The target is a cadherin domain of human protocadherin gamma-A7.

Target sequence: LTEEINVKIMENTAPGVRFPLSEAGDPDVGTNSLQSYQLSPNRHFSLAVQSGDDETKYPELVLERVLDREEERVHHLVLTASDGGDPPRSSTAHIQVTVVDVNDHTPVF

Starting minibinder: SRIIRRLVRRLQRFMHYVADTVEESAGNITEREFREILRRYYRLRYKIMKAIKNTKSKKKRKYLQLILQNLQQARQYLIQQYRASVRRRQQQ

In silico complex, binder last:
């Protein structure tokens, strides 16, 4: 069962800003042995995974390159979560990043 | 953590709601819409702040603070868009 994650990011967001992600699927089902997350190849985002004190994994989407809404308004990414079972089980979530226009016409002068 | 998962999903829904309101209004957000979004902002902010206060885990608190930071950015976007809406109405 594939989950959809929708993230809105402003076009003027600086690289380095992080966005929390929800887990793919139900975290209590199959998460007792969660081992890794993997993000599909792309030019704008990387994945950071923070480990909690109890081995809970907290995925974050990290912006690596400036977004250009005219170049690409919607970015489609796939997040894969894998457990340490034998055989390993995985689940996927589809991430749709929508670049939001910053229409700020500051009065000049 | 179930509280963190729930709060991330609520954050994403809130950001979606703000963006949809701006798009549907064609950038002309009414005072009523603005107040409703702010009401939802403060309700969610309260839940996040409560979770921050109640957690003893430094790493969980840091992640909750990231959620709060993202929520605050969405609020700043909303305010910016509403101020632009007011300016456009005043020019007509």
């Amino acid at each position: 069962l594939t989950e959809e994650i929708n993230v809105k990011i402003m076009e003027n967001t600086a690289p380095g800003v992080r966005f929390p992600l929800s887990e793919a699927g139900d975290p209590d089902v199959g998460t007792n042995s969660l081992q890794s997350y993997q993000l599909s190849p792309n030019r704008h985002f990387s994945l950071a995974v923070q480990s909690g004190d109890d081995e809970t994994k907290y995925p974050e989407l990290v912006l690596e390159r400036v977004l250009d809404r005219e170049e690409e308004r919607v970015h489609h990414l796939v997040l894969t979560a894998s457990d340490g079972g034998d055989p390993p089980r995985s689940s996927t979530a589809h991430i749709q990043v929508t670049v939001v226009d910053v229409n700020d016409h500051t009065p000049v002068f | 953590s179930r509280i963190i998962r729930r709060l991330v999903r609520r954050l994403q829904r809130f950001m979606h709601y703000v963006a949809d309101t701006v798009e549907e209004s064609a950038g002309n957000i009414t005072e009523r819409e603005f107040r409703e979004i702010l009401r939802r902002y403060y309700r969610l902010r309260y839940k996040i702040m409560k979770a921050i206060k109640n957690t003893k885990s430094k790493k969980k608190r840091k992640y909750l603070q990231l959620i709060l930071q993202n929520l605050q950015q969405a609020r700043q976007y909303l305010i910016q868009q509403y101020r632009a809406s007011v300016r456009r109405r005043q020019q007509q």

All structures and binding changes described here are computed predictions, not laboratory measurements.

Trial 1 makes four binder swaps: I to L at position 4, Y to W at 63, Q to K at 80 and R to H at 88. For predicted binding, they are severely detrimental. In the parent (the best design so far), Y63 on helix 3 rests against target P20, Y58 and E60. A bulkier W may not fit, but the variant cannot be placed reliably, and no swap is isolated.

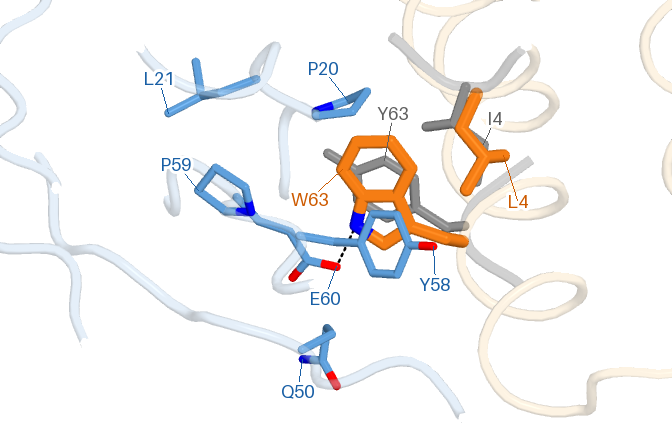
Y to W at 63 and I to L at 4 near target P20, Y58 and E60, with old side chains gray, new ones orange and target residues blue. Each close-up shows one of several predicted models, with close polar atoms joined by dashes; only those that persist from model to model count as bonds in the text.

In trial 2, the binder with only Y to M at position 63 is predicted to underperform the parent badly. No dependable complex emerges. Flexible M probably cannot replace the ring's flat packing surface, and it lacks the hydroxyl available for hydrogen bonds to the target backbone at L21 and P59.

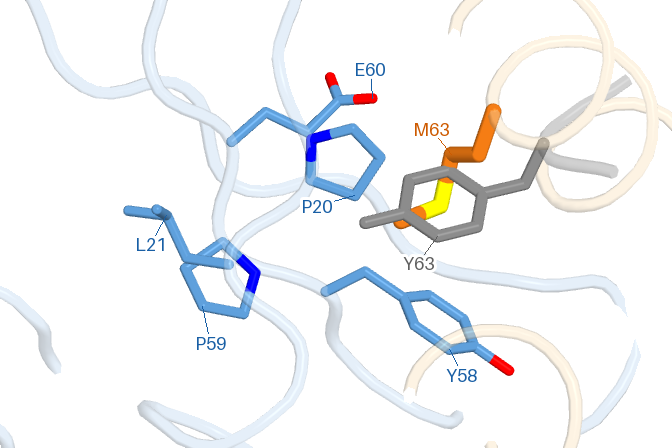
Y to M at 63 near target P20, L21, Y58, P59 and E60.

Trial 3, R to G at position 5, brings essentially no predicted change. This helix 1 position gives up a hydrogen bond to target G25 and contact with target P27, so both seem dispensable.

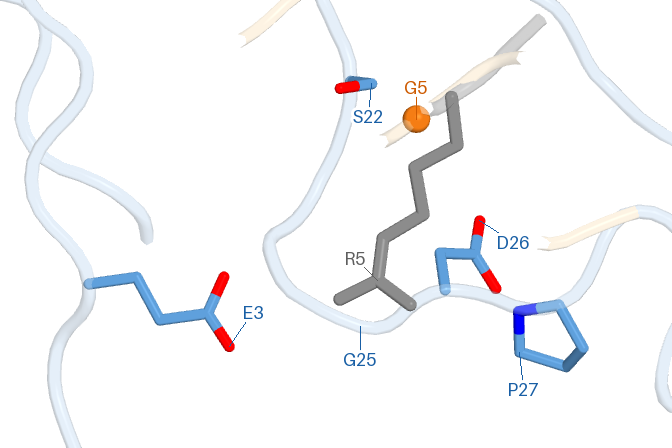
R to G at 5 near target G25 and P27.

Trial 4 introduces V to W at position 8, Q to N at 12, K to V at 60 and R to G at 88, sharply lowering predicted affinity. The parent's V8 nestles against target P20, L21 and S22. W may overcrowd that spot, though with four swaps and no trustworthy complex, the cause is uncertain.

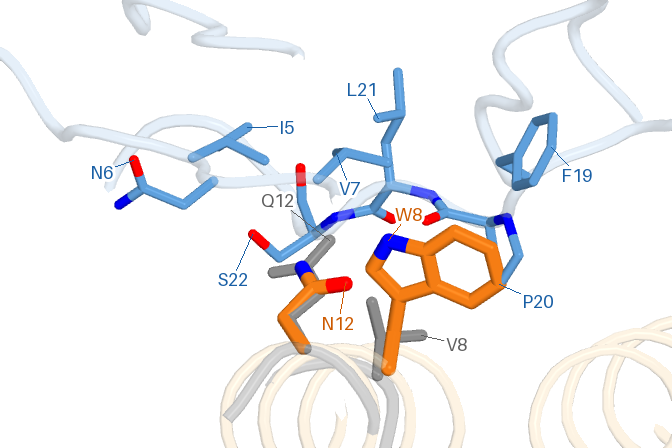
V to W at 8 and Q to N at 12, overlaid on the parent's pose near target I5, P20 and S22.

For predicted binding, trial 5's K to A at position 59 is beneficial. On helix 3, K59 reaches target S51 and G52, whereas A59 settles against target Y58. A small nonpolar group may suit that ring better than a long charged chain. Binder Y77 also gains contact with target V102, while binder S57 loses its hydrogen bond to target D53. This design becomes the parent.

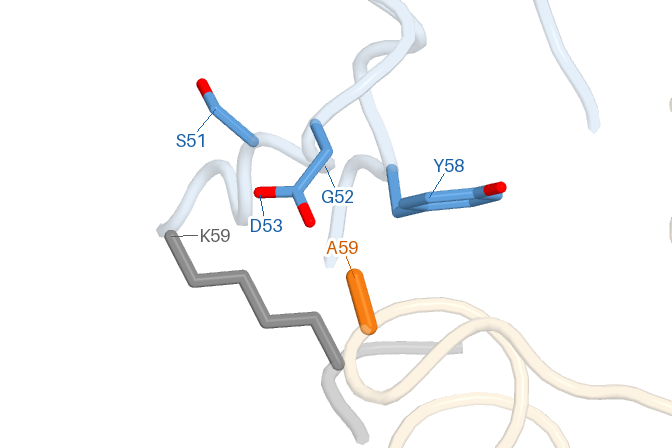
K to A at 59 near target S51, G52 and Y58.

In trial 6, the binder with A to R at position 84 is predicted to match the parent. Unlike A84, R84 reaches the target, hydrogen-bonding to the backbone of V102 and N103 and forming a salt bridge with D104. These contacts may only repay the cost of shedding water. The swap is not kept.

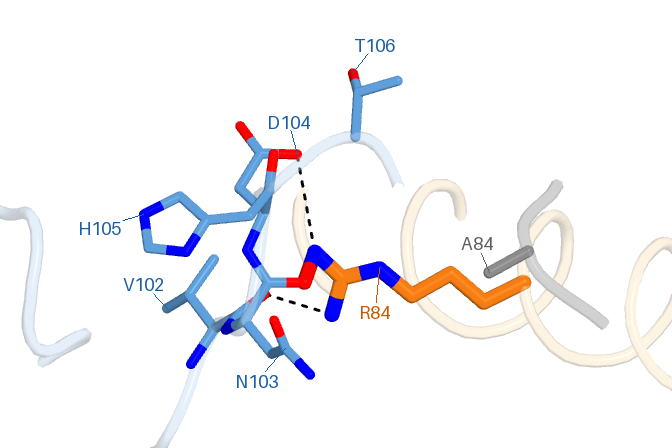
A to R at 84 near target V102, N103 and D104.

Trial 7, I to M at position 4 with R to I at 5, leaves modelled binding about level. M4 preserves the contact with target Y58, and binder I5 trades a salt bridge with target E23 for simple packing. Both positions appear tolerant, and the parent stays.

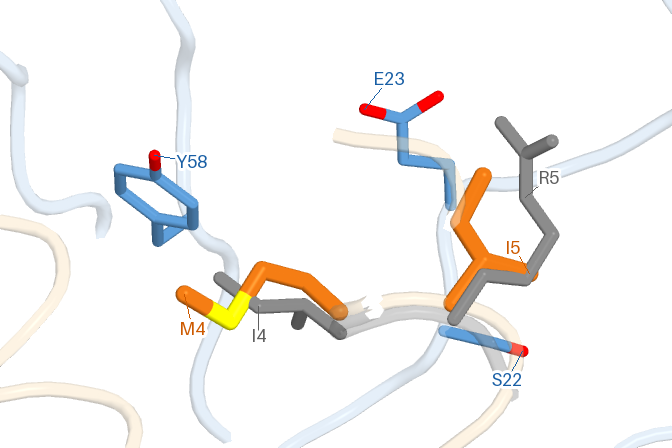
I to M at 4 and R to I at 5 near target E23 and Y58.

Introducing S to H at position 1 and V to L at 8 in trial 8 greatly lowers expected affinity. L8 keeps target P20 but loses L21 and S22, and binder L11 also comes away from P20. Since binder S1 only grazes the target, the likelier cause is that leucine's shape unsettles helix 1.

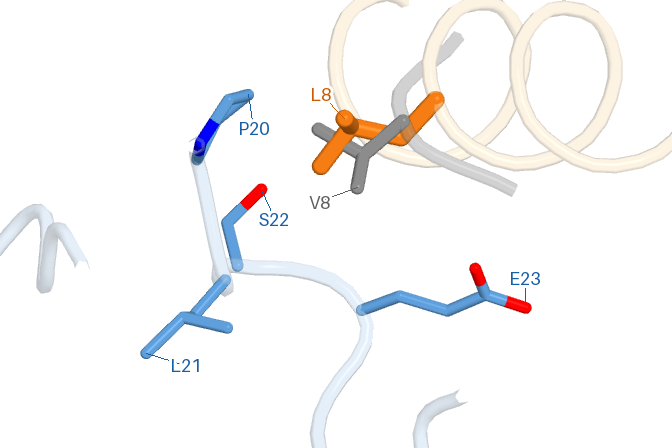
V to L at 8 near target P20, L21 and S22.

Trial 9 combines V to A at position 8, H to Q at 16, A to G at 59 and R to K at 87. For computed binding, the set is strongly detrimental, and no reliable complex results. A8 and G59 remove carbon atoms that meet target P20 and Y58 in the parent, but all four swaps alter contacting residues, so any could contribute.

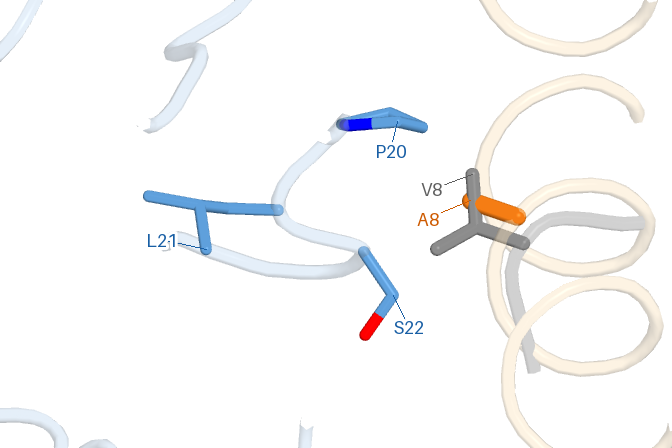
V to A at 8 near target P20, L21 and S22.

In trial 10, the binder with Y to A at position 63, N to D at 70, A to I at 84 and Q to L at 91 is predicted to underperform the parent. It docks differently: A63 has no lasting contact, D70 pairs with target R43 and R65, and L91 meets target D86 and P87. Losing the ring may release the original site while the new charge favors another.

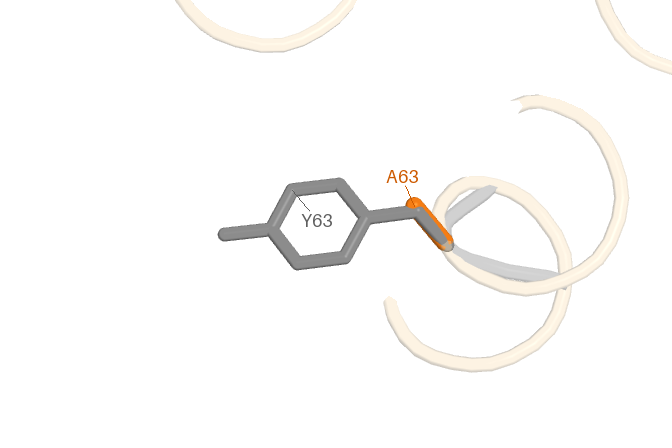
Y to A at 63, with the old binder overlaid on the variant's pose and no target residue close enough to draw.

Trial 11, L to M at position 66, is a large predicted regression. On helix 3, M66 retains leucine's contacts with target R18, P20 and E60 and adds F19, so the contacts do not explain the drop. Perhaps branched L fills this space more firmly than flexible M.

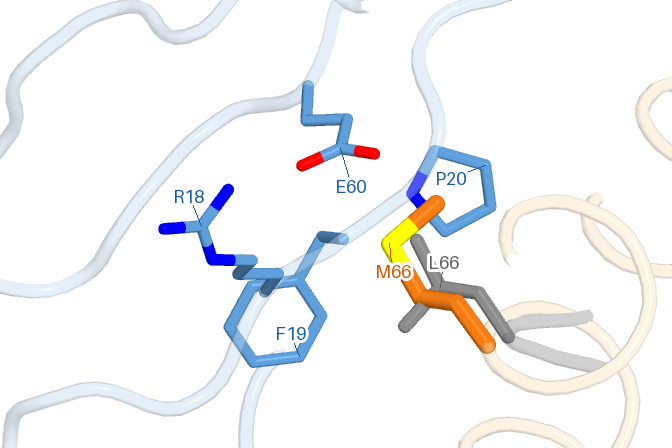
L to M at 66 near target R18, F19, P20 and E60.

Introducing Q to Y at position 12 and H to D at 16 in trial 12 raises predicted affinity. Where Q12 only brushes the target's strands, Y12 lies against target I5, V7 and P20 and hydrogen-bonds to the P20 backbone. D16 exchanges histidine's contacts with target N6 and K8 for a salt bridge to K8. Added burial and charge pairing could each help, and both swaps enter the parent.

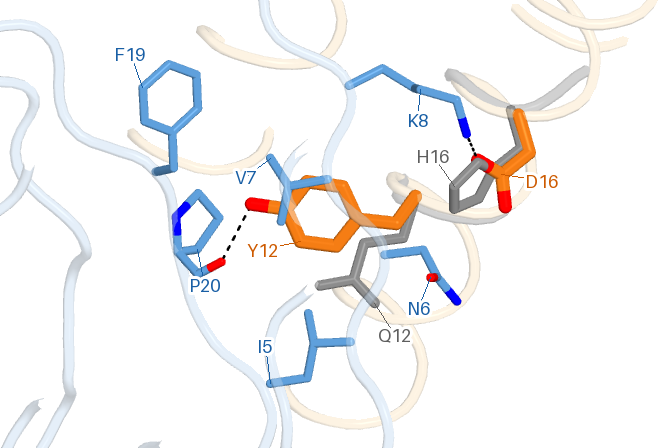
Q to Y at 12 and H to D at 16 near target I5, V7, K8 and P20.

Trial 13 repeats A to R at position 84, which is neutral as far as predicted binding goes. R84 engages target N103 and D104, while binder Y77 loses a hydrogen bond to the backbone of target D101. Again the added polar contacts bring no clear gain, and A84 stays.

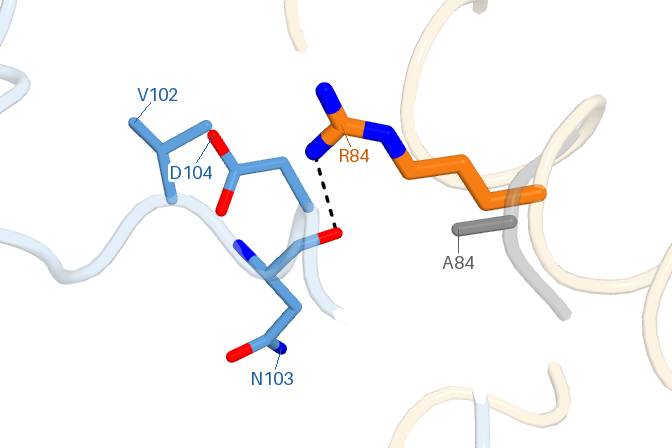
A to R at 84 near target V102, N103 and D104.

In trial 14, the binder with V to I at position 8 is expected to match the parent, which is retained. Both residues touch target P20 and L21. Like V, and unlike L, I branches at its first side-chain carbon, which may be the shape this spot accepts.

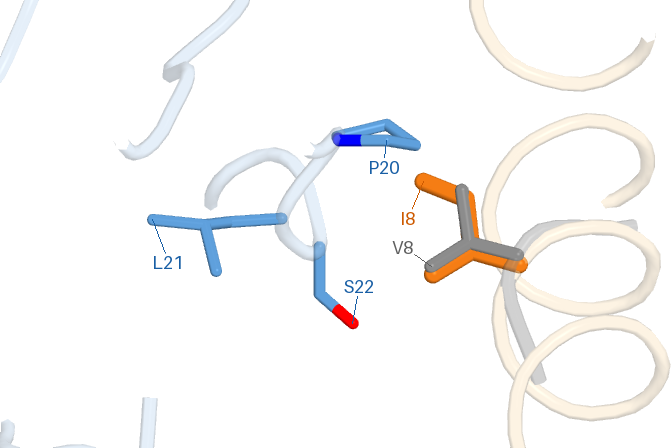
V to I at 8 near target P20, L21 and S22.

Trial 15, R to E at position 5, makes no appreciable predicted difference and is dropped. In this parent, R5 forms a salt bridge with target D26, whereas E5 merely skims target S22 and E23. Tolerance of a charge reversal suggests the position contributes little.

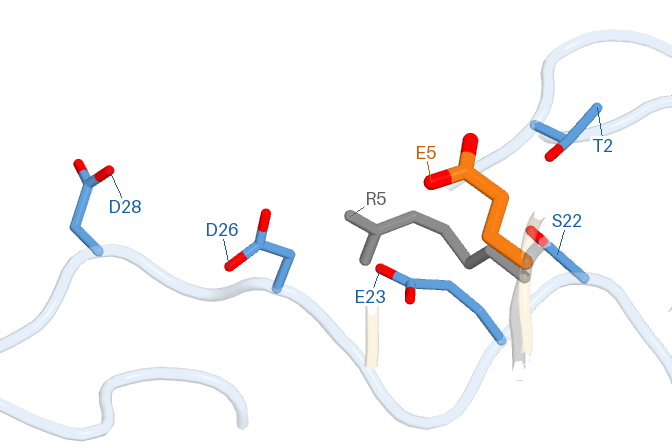
R to E at 5 near target S22, E23 and D26.

Trial 16 introduces V to I at position 8, Y to R at 46, Y to F at 63 and A to R at 84, raising predicted affinity. F63 keeps target P20, Y58 and E60 without tyrosine's hydrogen bonds, suggesting that the ring is what matters. I8 preserves valine's contacts, R46 on helix 2 has no stable target partner, and R84 reaches target V102 through D104. No single swap can be credited, and all four carry forward.

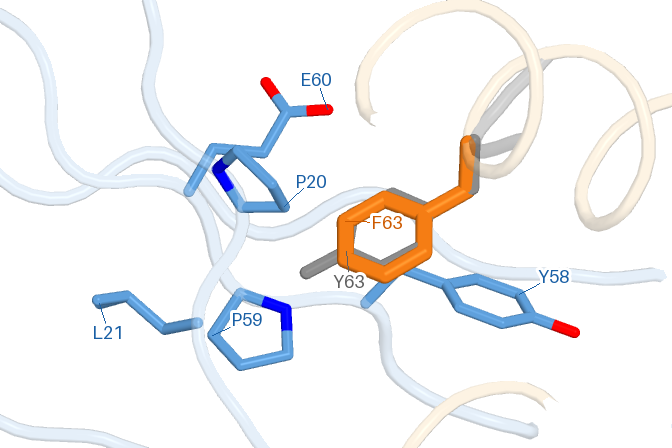
Y to F at 63 near target P20, Y58 and E60.

For modelled binding, trial 17's D to H at position 16 with F to Y at 63 is detrimental. H16 loses the salt bridge and scarcely reaches target K8, while Y63 regains its hydrogen bonds to target L21 and P59. The lost charge pair is a plausible cause, but burying the hydroxyl could also carry a cost.

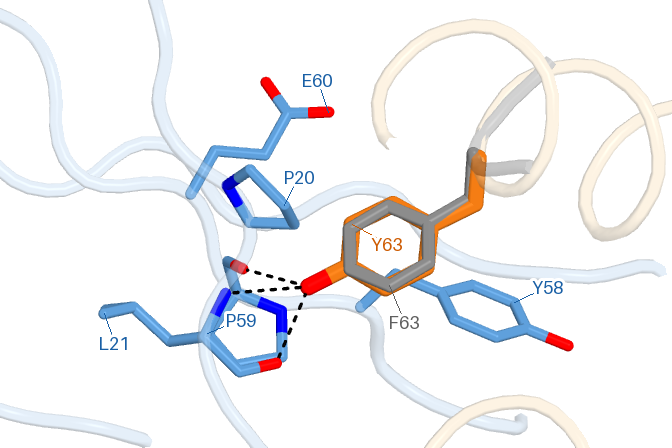
F to Y at 63 near target P20, L21 and P59.

In trial 18, the binder with I to V at position 8 is predicted to match the parent. V8 adds contact with target S22, and binder K60 replaces binder I4 against target Y58. V and I again look interchangeable, and I8 stays.

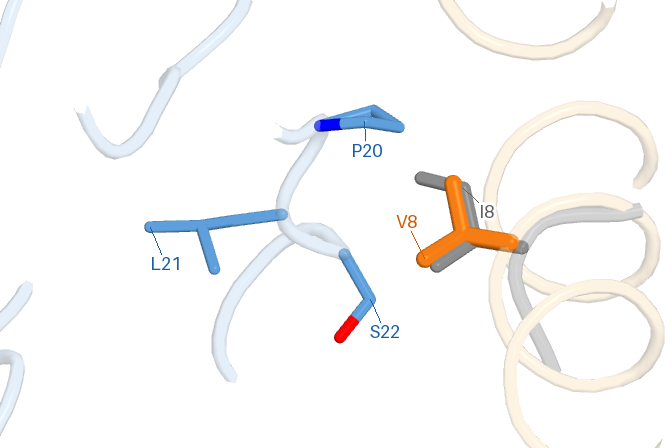
I to V at 8 near target P20, L21 and S22.

The best design overall comes from trial 16 and is predicted to bind far better than the start. It carries I8, Y12, D16, R46, A59, F63 and R84.

Final sequence: SRIIRRLIRRLYRFMDYVADTVEESAGNITEREFREILRRYYRLRRKIMKAIKNTKSKAKRKFLQLILQNLQQARQYLIQQYRRSVRRRQQQ

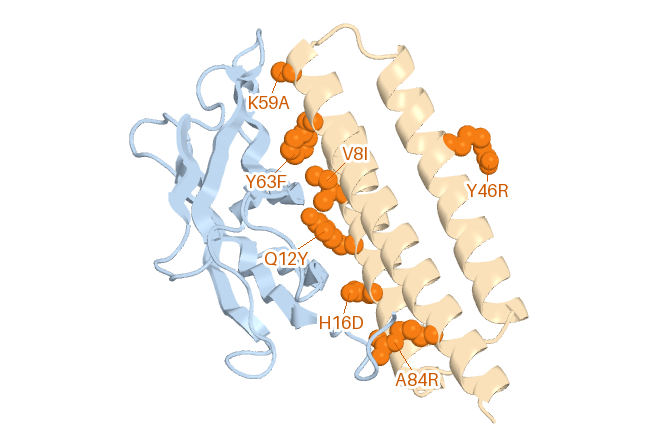
The final complex, with the target pale blue, the binder pale orange and side chains that differ from the start as orange spheres.

The predictions favor a closely fitted hydrophobic cluster around target P20, built from binder positions 8, 11, 12, 63, 66 and 67. They prefer V or I at 8, F or Y at 63 and L at 66. Y12 and D16 help as a pair, placing a ring on target I5 and V7 and an acid beside target K8, and small A59 suits target Y58. Binder L11, I67 and Y77, the last against target M10, V100 and V102, also make contacts but are never varied. Binder N70 supplies a hydrogen bond to the backbone of target R18.

Polar contacts at the edges appear to count for less: binder position 5 accepts very different residues, and R84 alone adds no clear benefit. The predictions argue most directly against M at 63 or 66. They also caution against W or A at 63 and L, W or A at 8, although those appear only alongside other swaps.